The target is a bacteriophage T5 Orf172 DNA-binding domain-containing protein from Pricia antarctica, or possibly one domain of it.

Target sequence: MPVNDGYVYLVKLPFRNLYKIGRTQYPEVRLKGHVAGSEMLACALCPDYKTVERDLRNRYKSKLVKGREWFNLSVSQIKEVISFLNAGALDMDLLNKIAIIRKQWELIDTFLLSIQIKQRRHYSAMD

The binder is a nanobody (VHH), which starts as: QVQLQESGGGLVQAGGSLRLSCAASGNISSIYLVGWYRQAPGKEREFVAAIYRNGGTIYADSVKGRFTISRDNAKNTVYLQMNSLKPEDTAVYYCASNFGSYWGQGTQVTVSS

Modelled complex:
């Protein structure tokens, strides 16, 4: 496997309108290292992945909120990042694993709501 | 350093077609993605289409089915075939390397009704 290959991803925090653009060689491990309820919206195998991540962060630098990796992206910007990542490379086995992890997080989030009020965040399928 | 040169813009009637070209020179090996963007008067620059070195393509919803991006590696050139043009497609069109590391100077496309 080429040494410069790796994954670039987009993660949403569960309680805030904050999005992380990041990179990893181990996306399943990396997802588990995020706050419970985090959602990996896209994850793509990219050649030259360190450069791709840097360039994506620079593209949205006017939206940077925290550190060098957390952004307050608009709905159109979220869709744009997902489109760029999905067009670069698709790994159907990884996408299936991400979908399973997302379902597990949704179940945990629903459970917390049934015991206590969900953090006043509510989104329908807008945009 | 990368240099990008757009060409192929012009005036065309609605329903017509144009083909834009973006010729790249300089450090070509550093380019993994070439994209087309456009800016109409009074509007923000917006994404149109892009092509990865591996052949993956992305299109904005507003141009899907009408525009086709392609590349000719022998000429280091990316093309944007624009069909079924609408007055709303009137803009200055720019090509850019990667996610905006280098930009061309732009080429005007004007679509008359």
């Amino acid at each position: 496997m080429p040494v410069n290959d790796g994954y670039v991803y987009l993660v949403k925090l569960p309680f805030r309108n904050l999005y992380k653009i990041g990179r990893t060689q181990y996306p399943e491990v990396r997802l588990k290292g995020h706050v419970a309820g985090s959602e990996m919206l896209a994850c793509a195998l990219c050649p030259d992945y360190k450069t791709v991540e840097r360039d994506l962060r620079n593209r949205y630098k006017s939206k940077l909120v925290k550190g060098r990796e957390w952004f307050n992206l608009s709905v159109s910007q979220i869709k744009e990042v997902i489109s760029f990542l999905n067009a670069g490379a698709l790994d159907m086995d990884l996408l299936n694993k991400i979908a399973i992890i997302r379902k597990q997080w949704e179940l945990i989030d629903t459970f917390l709501l049934s015991i206590q009020i969900k953090q006043r965040r509510h989104y329908s399928a807008m945009d | 350093q990368v240099q990008l040169q757009e060409s192929g813009g012009g005036l065309v009637q609605a329903g017509g077609s144009l083909r834009l070209s973006c010729a790249a020179s300089g450090n070509i090996s550093s380019i993994y993605l070439v994209g087309w963007y456009r800016q109409a008067p009074g509007k923000e620059r917006e994404f149109v289409a892009a092509i990865y070195r591996n052949g993956g393509t992305i299109y904005a919803d507003s141009v899907k089915g009408r525009f086709t991006i392609s590349r000719d590696n022998a000429k280091n050139t990316v093309y944007l075939q624009m069909n079924s043009l609408k007055p709303e497609d009137t803009a200055v069109y720019y090509c850019a390397s990667n996610f905006g590391s280098y930009w061309g100077q732009g080429t005007q496309v004007t679509v008359s009704s």

The site is mostly helical. One stretch of the target presents Val52 and Leu56 among the charged Arg54, Asp55 and Arg59, with Pro47, Asp48 and Thr51 just before them. Another presents Ser83, Phe84, Ala87 and Gly88 and leads into a loop at Ala89 and Leu90. Numbering is sequential along each chain, with no antibody scheme applied. Every structure and binding outcome here is computed rather than measured.

## Variant 1

Combining p.Tyr32Phe + p.Thr57Lys + p.Phe99Ile gives a large predicted loss against the starting design. In that design, binder Tyr32 rests on target Val52 and hydrogen-bonds to Asp55, binder Thr57 grazes target Ala87, and binder Phe99 lies against target Asp55, Leu56, Arg59 and Phe84. The variant cannot be placed reliably on the target, and the effects of its three changes cannot be separated here.

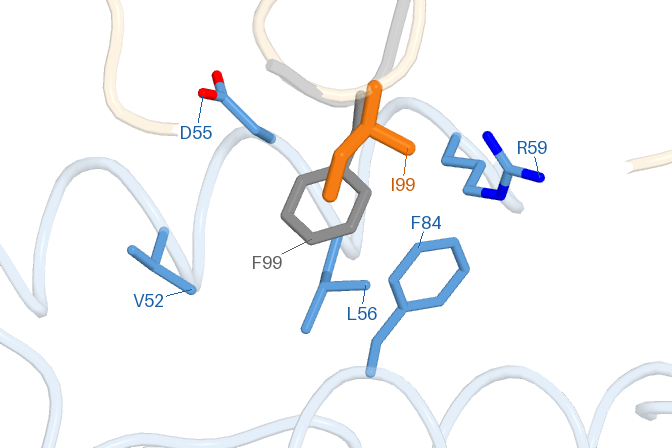
Close-up of p.Phe99Ile laid onto the earlier pose, with the old side chain gray, the new one orange, and target Val52, Asp55, Leu56, Arg59 and Phe84 blue. Throughout, dashed lines are the polar contacts of just the one model drawn; the text goes by what most predictions agree on, which may be fewer bonds.

## Variant 2

With p.Tyr52Phe in CDR2, predicted binding is greatly reduced. Binder Tyr52 packs against target Ala87 and Gly88 and hydrogen-bonds to the backbone of target Phe84. Phenylalanine keeps the ring but lacks the hydroxyl, and no convincing complex emerges, which suggests that this hydrogen bond helps anchor the loop.

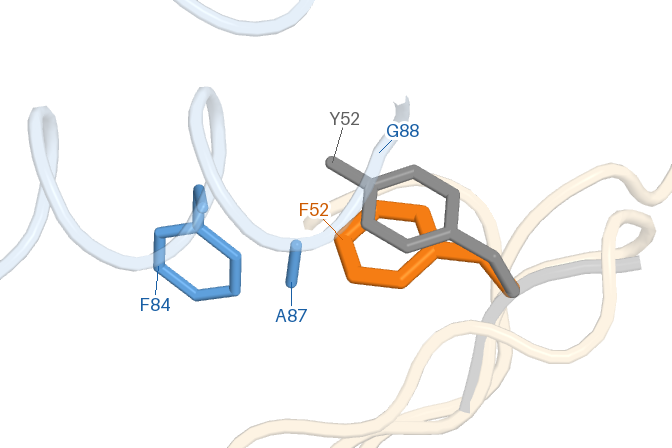
The p.Tyr52Phe change, overlaid on the earlier pose beside target Phe84, Ala87 and Gly88.

## Variant 3

The set p.Tyr52Phe + p.Asn54Asp + p.Ser101Thr is computed to be strongly unfavorable. Besides removing the same hydroxyl, it alters binder Asn54, which hydrogen-bonds to the backbone of target Gly88, and binder Ser101, which only brushes target Asp55. The binding mode is again uncertain. The change at position 52 could account for this alone, so little is learned about the other two.

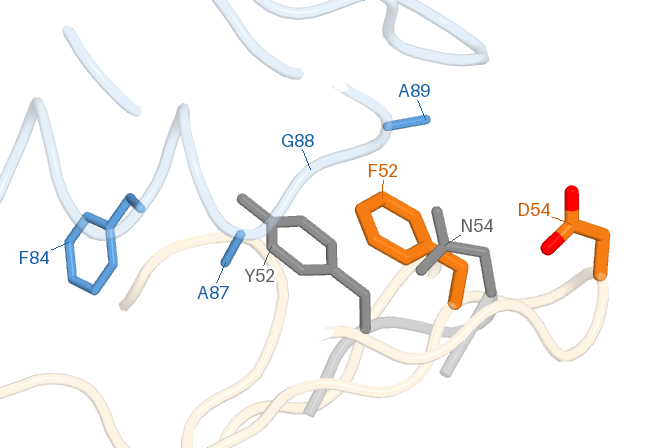
The p.Tyr52Phe + p.Asn54Asp changes with target Phe84, Ala87, Gly88 and Ala89.

## Variant 4

A large predicted loss follows p.Tyr52Ser, with no dependable pose. Serine has a hydroxyl, but is probably too short to reach the backbone of target Phe84 or cover Ala87 and Gly88. Taken with variant 2, this suggests that the position needs both ring and hydroxyl.

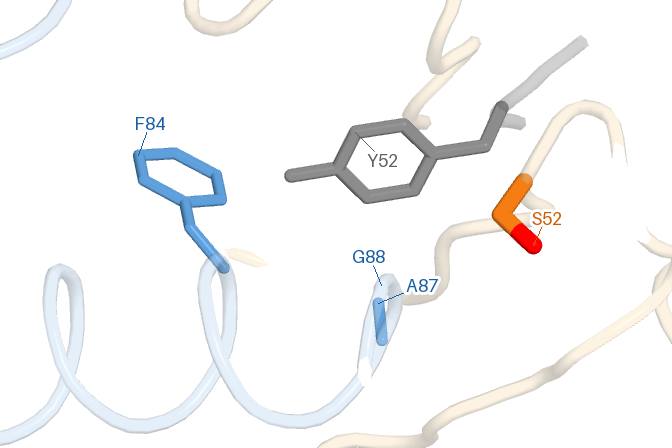
The p.Tyr52Ser change next to target Phe84, Ala87 and Gly88.

## Variant 5

With p.Asn54Ile, predicted binding is improved. This CDR2 residue gives up its hydrogen bond to the backbone of target Gly88 and instead packs against target Gly88 and Leu90. Nonpolar contact with the target loop appears to repay the lost bond in this background. The variant becomes the best design so far.

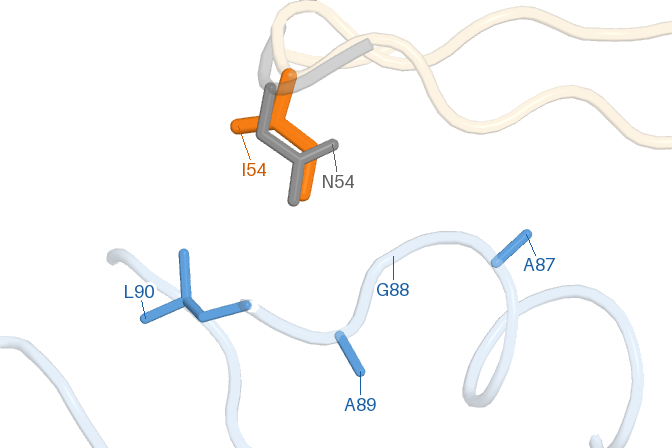
The p.Asn54Ile change beside target Ala87, Gly88, Ala89 and Leu90.

## Variant 6

Adding p.Tyr32Ile + p.Ile58Leu + p.Ser101Arg yields a predicted gain, and all three are carried forward. In CDR1, Ile32 keeps the contact with target Val52 but loses the tyrosine's hydrogen bond to target Asp55. In CDR2, Leu58 still sits on target Ser83 and Phe84, though here it leaves Ala87. In CDR3, Arg101 lies against target Asp55, which serine scarcely reached, while bringing its positive charge near that of target Arg54.

Contacts also shift elsewhere. Binder Arg53 gains a salt bridge to target Asp48, and binder Asn98 now packs against and hydrogen-bonds to target Asp55. Binder Leu33 comes off target Phe84, and binder Tyr37 loses its hydrogen bond to target Arg59. Better engagement of the two target aspartates may explain the gain, but no single change can be credited.

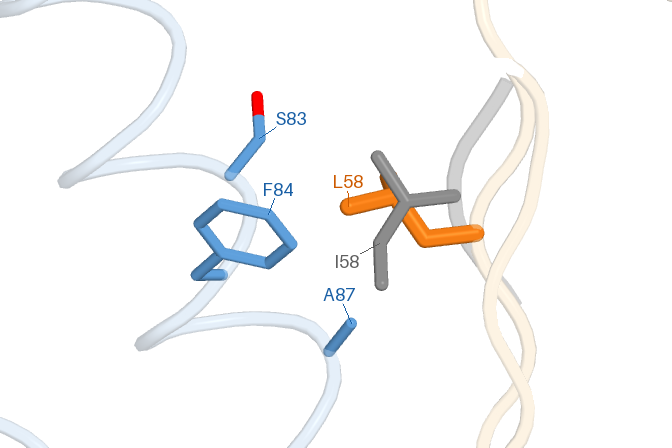
The p.Ile58Leu change with target Ser83, Phe84 and Ala87.

## Variant 7

The single change p.Leu58Phe is computed to be highly unfavorable. Leucine lies on the target helix at Ser83 and Phe84, whereas the phenylalanine variant has no well-defined placement. Both residues are hydrophobic, so the bulk or rigidity of the ring is the likelier problem.

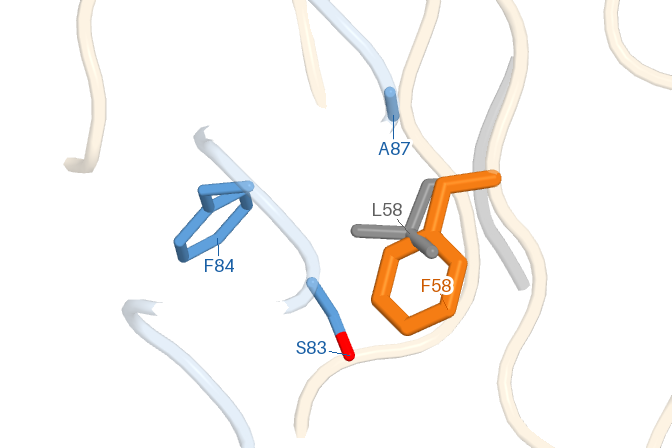
The p.Leu58Phe change near target Ser83, Phe84 and Ala87.

## Variant 8

For p.Ile32Val + p.Tyr52Val + p.Leu58Phe, predicted binding is sharply reduced, and the complex is too uncertain to interpret. The variant shortens the side chain facing target Val52, removes the tyrosine that bonds to the backbone of target Phe84, and repeats the change in variant 7. Either of the last two could plausibly cause the loss.

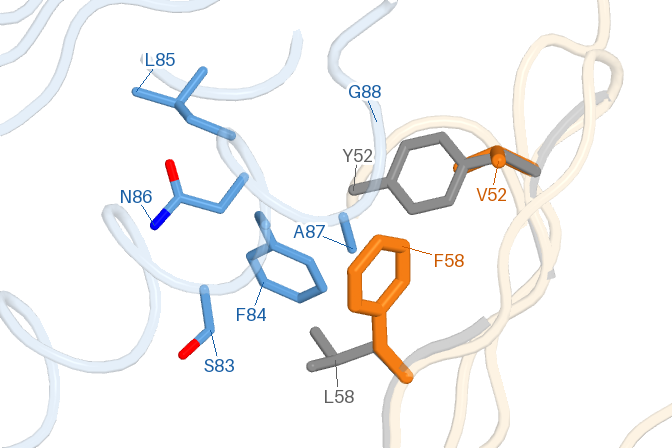
The p.Tyr52Val + p.Leu58Phe changes on the earlier pose, with target Ser83 through Gly88.

## Variant 9

The pair p.Leu33Val + p.Ile54Asn is computed to be favorable, giving a new best design so far. Binder position 54 returns to asparagine, trading isoleucine's packing on target Pro47, Gly88 and Leu90 for the original hydrogen bond to the Gly88 backbone. Neither leucine nor valine at binder position 33 makes a lasting target contact.

The contacts do not explain why this reversal of variant 5 accompanies a gain. Valine may help indirectly by shaping CDR1, or the preference at position 54 may have shifted after variant 6.

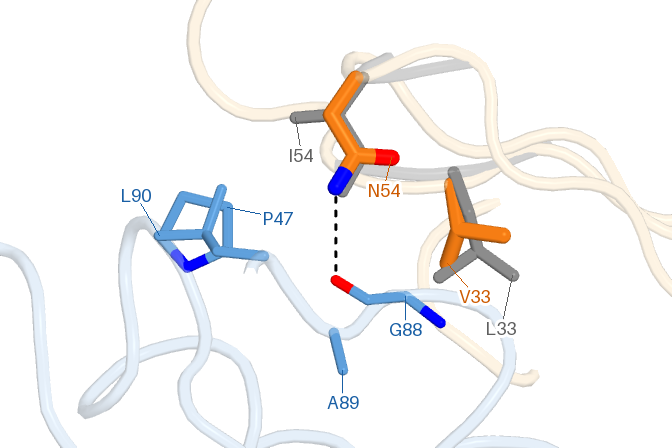
The p.Leu33Val + p.Ile54Asn changes, shown with target Pro47, Gly88, Ala89 and Leu90.

## Variant 10

In CDR3, p.Asn98Arg brings a large predicted loss. Binder Asn98 touches and hydrogen-bonds to target Asp55. Arginine could in principle pair with that carboxylate, yet no reliable pose results. It may be too long for the space, or be repelled by the target's nearby arginines.

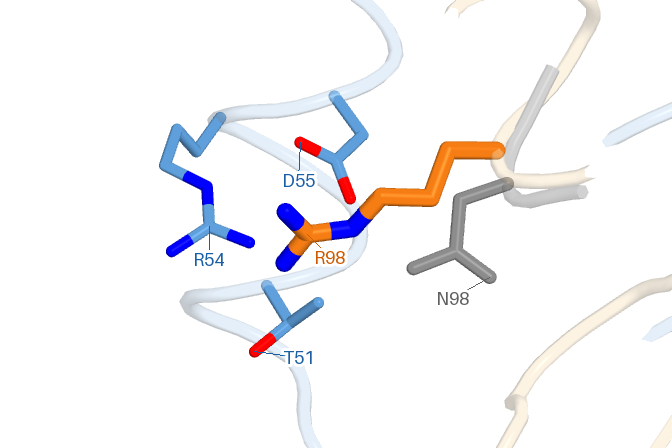
The p.Asn98Arg change superimposed on the earlier pose, with target Thr51, Arg54 and Asp55.

## Variant 11

With p.Ile28Thr + p.Ile32Phe + p.Arg101Ser, predicted binding is reduced. Binder position 28 has no consistent target contact before or after. At binder position 32, phenylalanine keeps target Thr51 and Val52 but touches Asp55 in place of Asp48. Binder Arg101 forms a salt bridge with target Asp55 in the best design so far, and serine offers only a hydrogen bond.

Binder Phe99 also loses contact with target Val52, while binder Asn54 gains a hydrogen bond to the backbone of target Ala89. The missing salt bridge is a plausible cost, but it is not isolated.

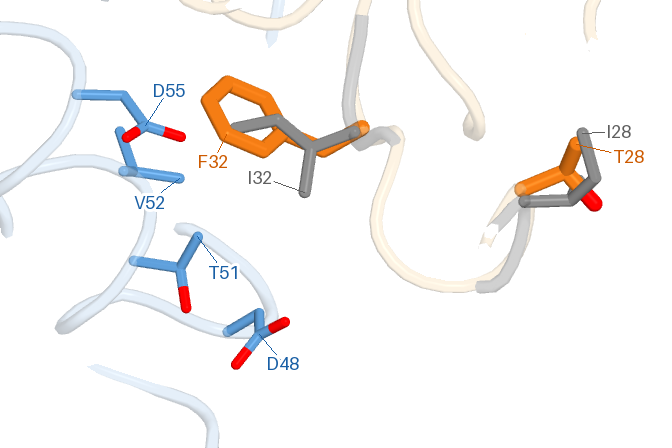
The p.Ile28Thr + p.Ile32Phe changes with target Asp48, Thr51, Val52 and Asp55.

## Variant 12

Together, p.Leu58Glu + p.Phe99Gln + p.Arg101Tyr are computed to be very unfavorable, leaving the binder without a clear position on the target. Two hydrophobic side chains that meet target Phe84 become charged or polar, and the arginine that pairs with target Asp55 is removed. Any of these could contribute.

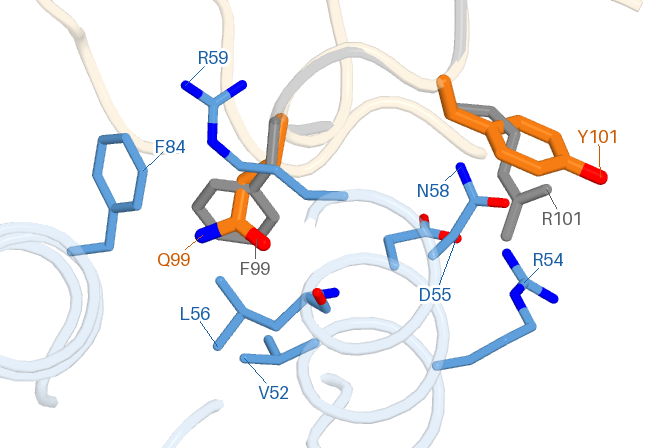
The p.Phe99Gln + p.Arg101Tyr changes on the earlier pose, among target Val52, Arg54, Asp55, Leu56, Arg59 and Phe84.

## Variant 13

After p.Ile32Val, predicted binding is essentially unchanged. The shorter side chain retains target Asp48 and Thr51 but no longer reaches Val52, so that particular contact seems dispensable. The best design so far keeps Ile32.

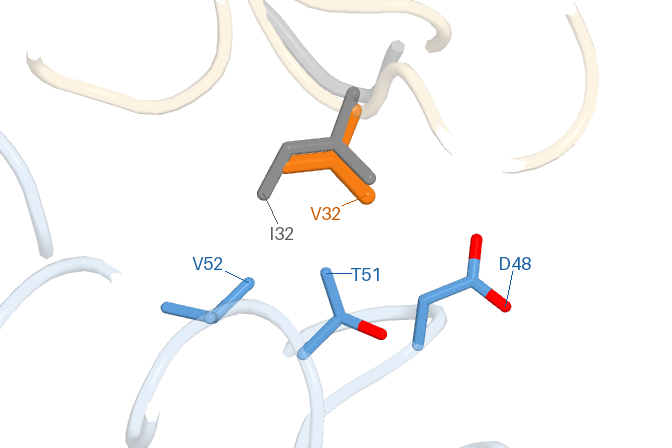
The p.Ile32Val change beside target Asp48, Thr51 and Val52.

## Variant 14

The combination p.Ile32Arg + p.Val33Arg + p.Arg101Ser produces a large predicted loss and no trustworthy complex. It puts two long, positive side chains together in CDR1, one where isoleucine packs against target Asp48, Thr51 and Val52, and removes the salt bridge to target Asp55. Crowding in CDR1 may add to the cost of losing that bridge.

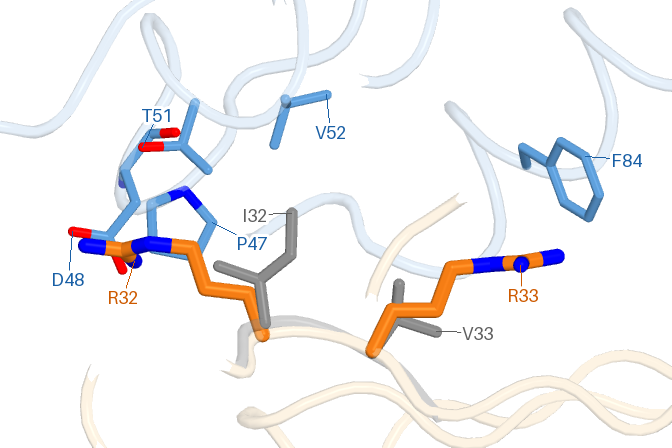
The p.Ile32Arg + p.Val33Arg changes laid onto the earlier pose, with target Pro47, Asp48, Thr51, Val52 and Phe84.

## Variant 15

With p.Leu58Gln + p.Asn98Lys + p.Arg101Asp, predicted binding is greatly reduced. The pose is unresolved, so only the old contacts offer clues. Glutamine makes the side chain on target Ser83, Phe84 and Ala87 polar, lysine displaces a hydrogen-bond partner of target Asp55, and the new aspartate would probably repel that same target residue.

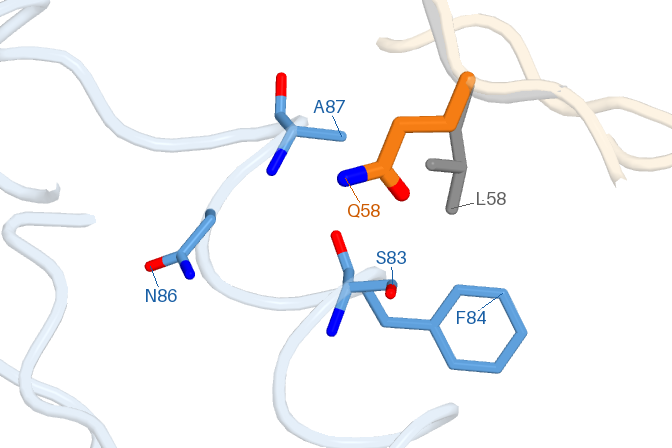
The p.Leu58Gln change over the earlier pose, near target Ser83, Phe84, Asn86 and Ala87.

## Variant 16

On its own, p.Asn54Phe is computed to be unfavorable. The ring touches target Pro47, but the hydrogen bond to the backbone of target Gly88 disappears, as does the packing of binder Tyr37 on target Arg59. Since isoleucine also gives up that bond in variant 5, the ring's shape or the different background may matter more than the bond itself.

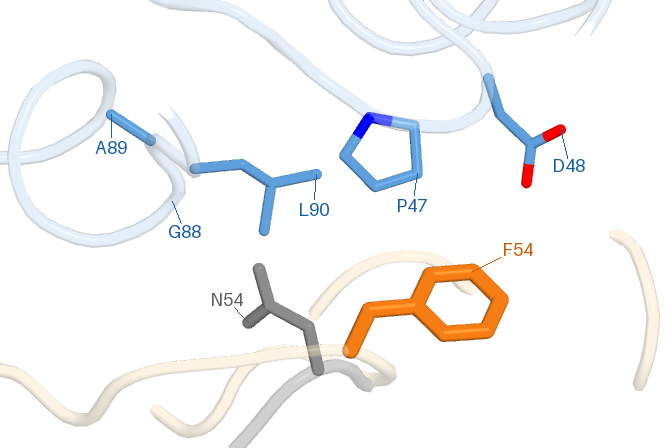
The p.Asn54Phe change with target Pro47, Asp48, Gly88, Ala89 and Leu90.

## Variant 17

Making p.Arg101Tyr alone causes a large predicted loss, with no settled binding mode. Tyrosine would relieve the like-charge approach to target Arg54, but it cannot form the salt bridge with target Asp55. Arginine's charge and flexible reach appear to outweigh any repulsion, and the ring may also fit poorly.

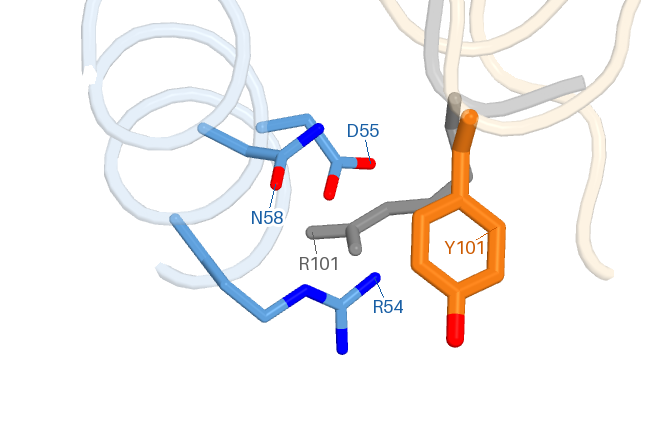
The p.Arg101Tyr change overlaid on the earlier pose, beside target Arg54, Asp55 and Asn58.

## Variant 18

For p.Asn54Phe + p.Asn98His, predicted binding is steeply reduced. Binder Phe54 contacts target Pro47 and Leu90 in place of the bond to Gly88. Binder His98 still touches target Asp55 but makes no hydrogen bond, and the salt bridge from binder Arg53 to target Asp48 is lost. The drop exceeds that in variant 16, which points to an added cost from histidine, possibly through the missing bond to Asp55.

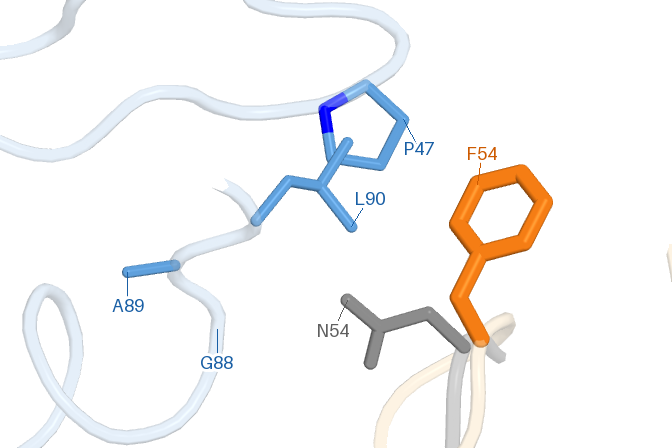
The p.Asn54Phe change alongside target Pro47, Gly88, Ala89 and Leu90.

## Variant 19

By itself, p.Phe99Ile is computed to be strongly unfavorable. Binder Phe99 spans both helical stretches, touching target Val52, Asp55, Leu56, Arg59 and Phe84, while its backbone hydrogen-bonds to Arg59. With isoleucine, the binder cannot be positioned with confidence. Hydrophobicity alone seems insufficient, and the broad, flat ring is probably what suits this surface.

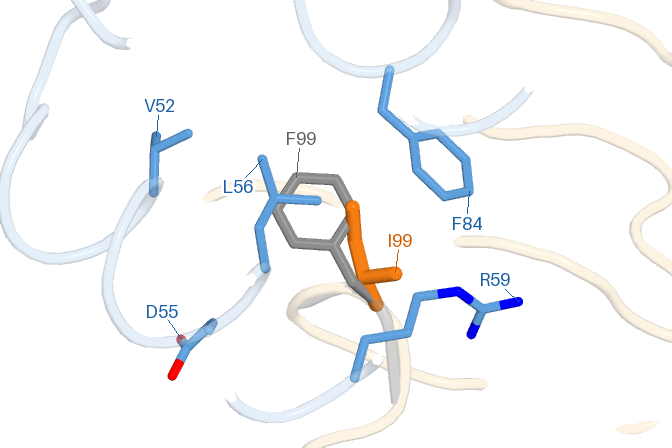
The p.Phe99Ile change on the earlier pose, with target Val52, Asp55, Leu56, Arg59 and Phe84.

## The resulting design

The best design overall is variant 9, with a large predicted gain over the start and a confidently modelled interface. Its net changes are p.Tyr32Ile + p.Leu33Val + p.Ile58Leu + p.Ser101Arg, position 54 having returned to asparagine.

Final sequence: QVQLQESGGGLVQAGGSLRLSCAASGNISSIIVVGWYRQAPGKEREFVAAIYRNGGTLYADSVKGRFTISRDNAKNTVYLQMNSLKPEDTAVYYCASNFGRYWGQGTQVTVSS

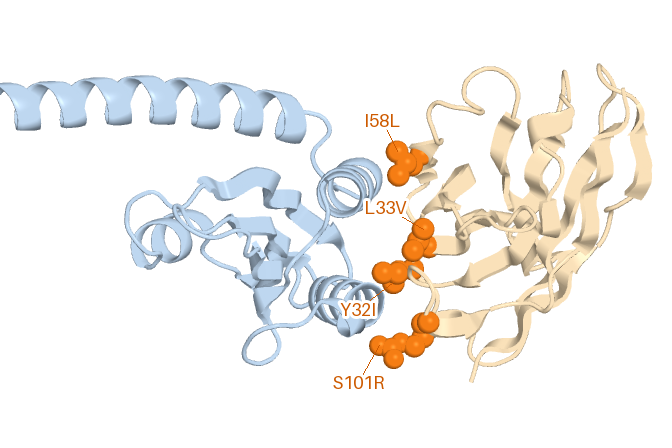
The whole final complex, with the target pale blue, the binder pale orange, and side chains that differ from the start as orange spheres.

The predictions favor a hydrophobic center around target Phe84, formed by the binder's aromatic Phe99, aliphatic Leu58 and framework Phe47. Beside it, binder Tyr52 supplies both a ring and a hydroxyl that reaches the target backbone. At target Asp55 they favor the short amide of binder Asn98 and the positive charge of binder Arg101, despite the nearby target Arg54. Binder Arg53 pairs with target Asp48 and binder Tyr37 rests on target Arg59, though these two, like Phe47, are never varied.

There is more latitude at binder position 32, which takes isoleucine or valine, and at position 54, where asparagine and isoleucine each appear in a predicted gain. Binder Val33 is retained without a clear interface role. The predictions argue against replacing binder Tyr52 or Phe99, placing phenylalanine at 54 or 58 or tyrosine at 101, and putting a larger or basic side chain at 98.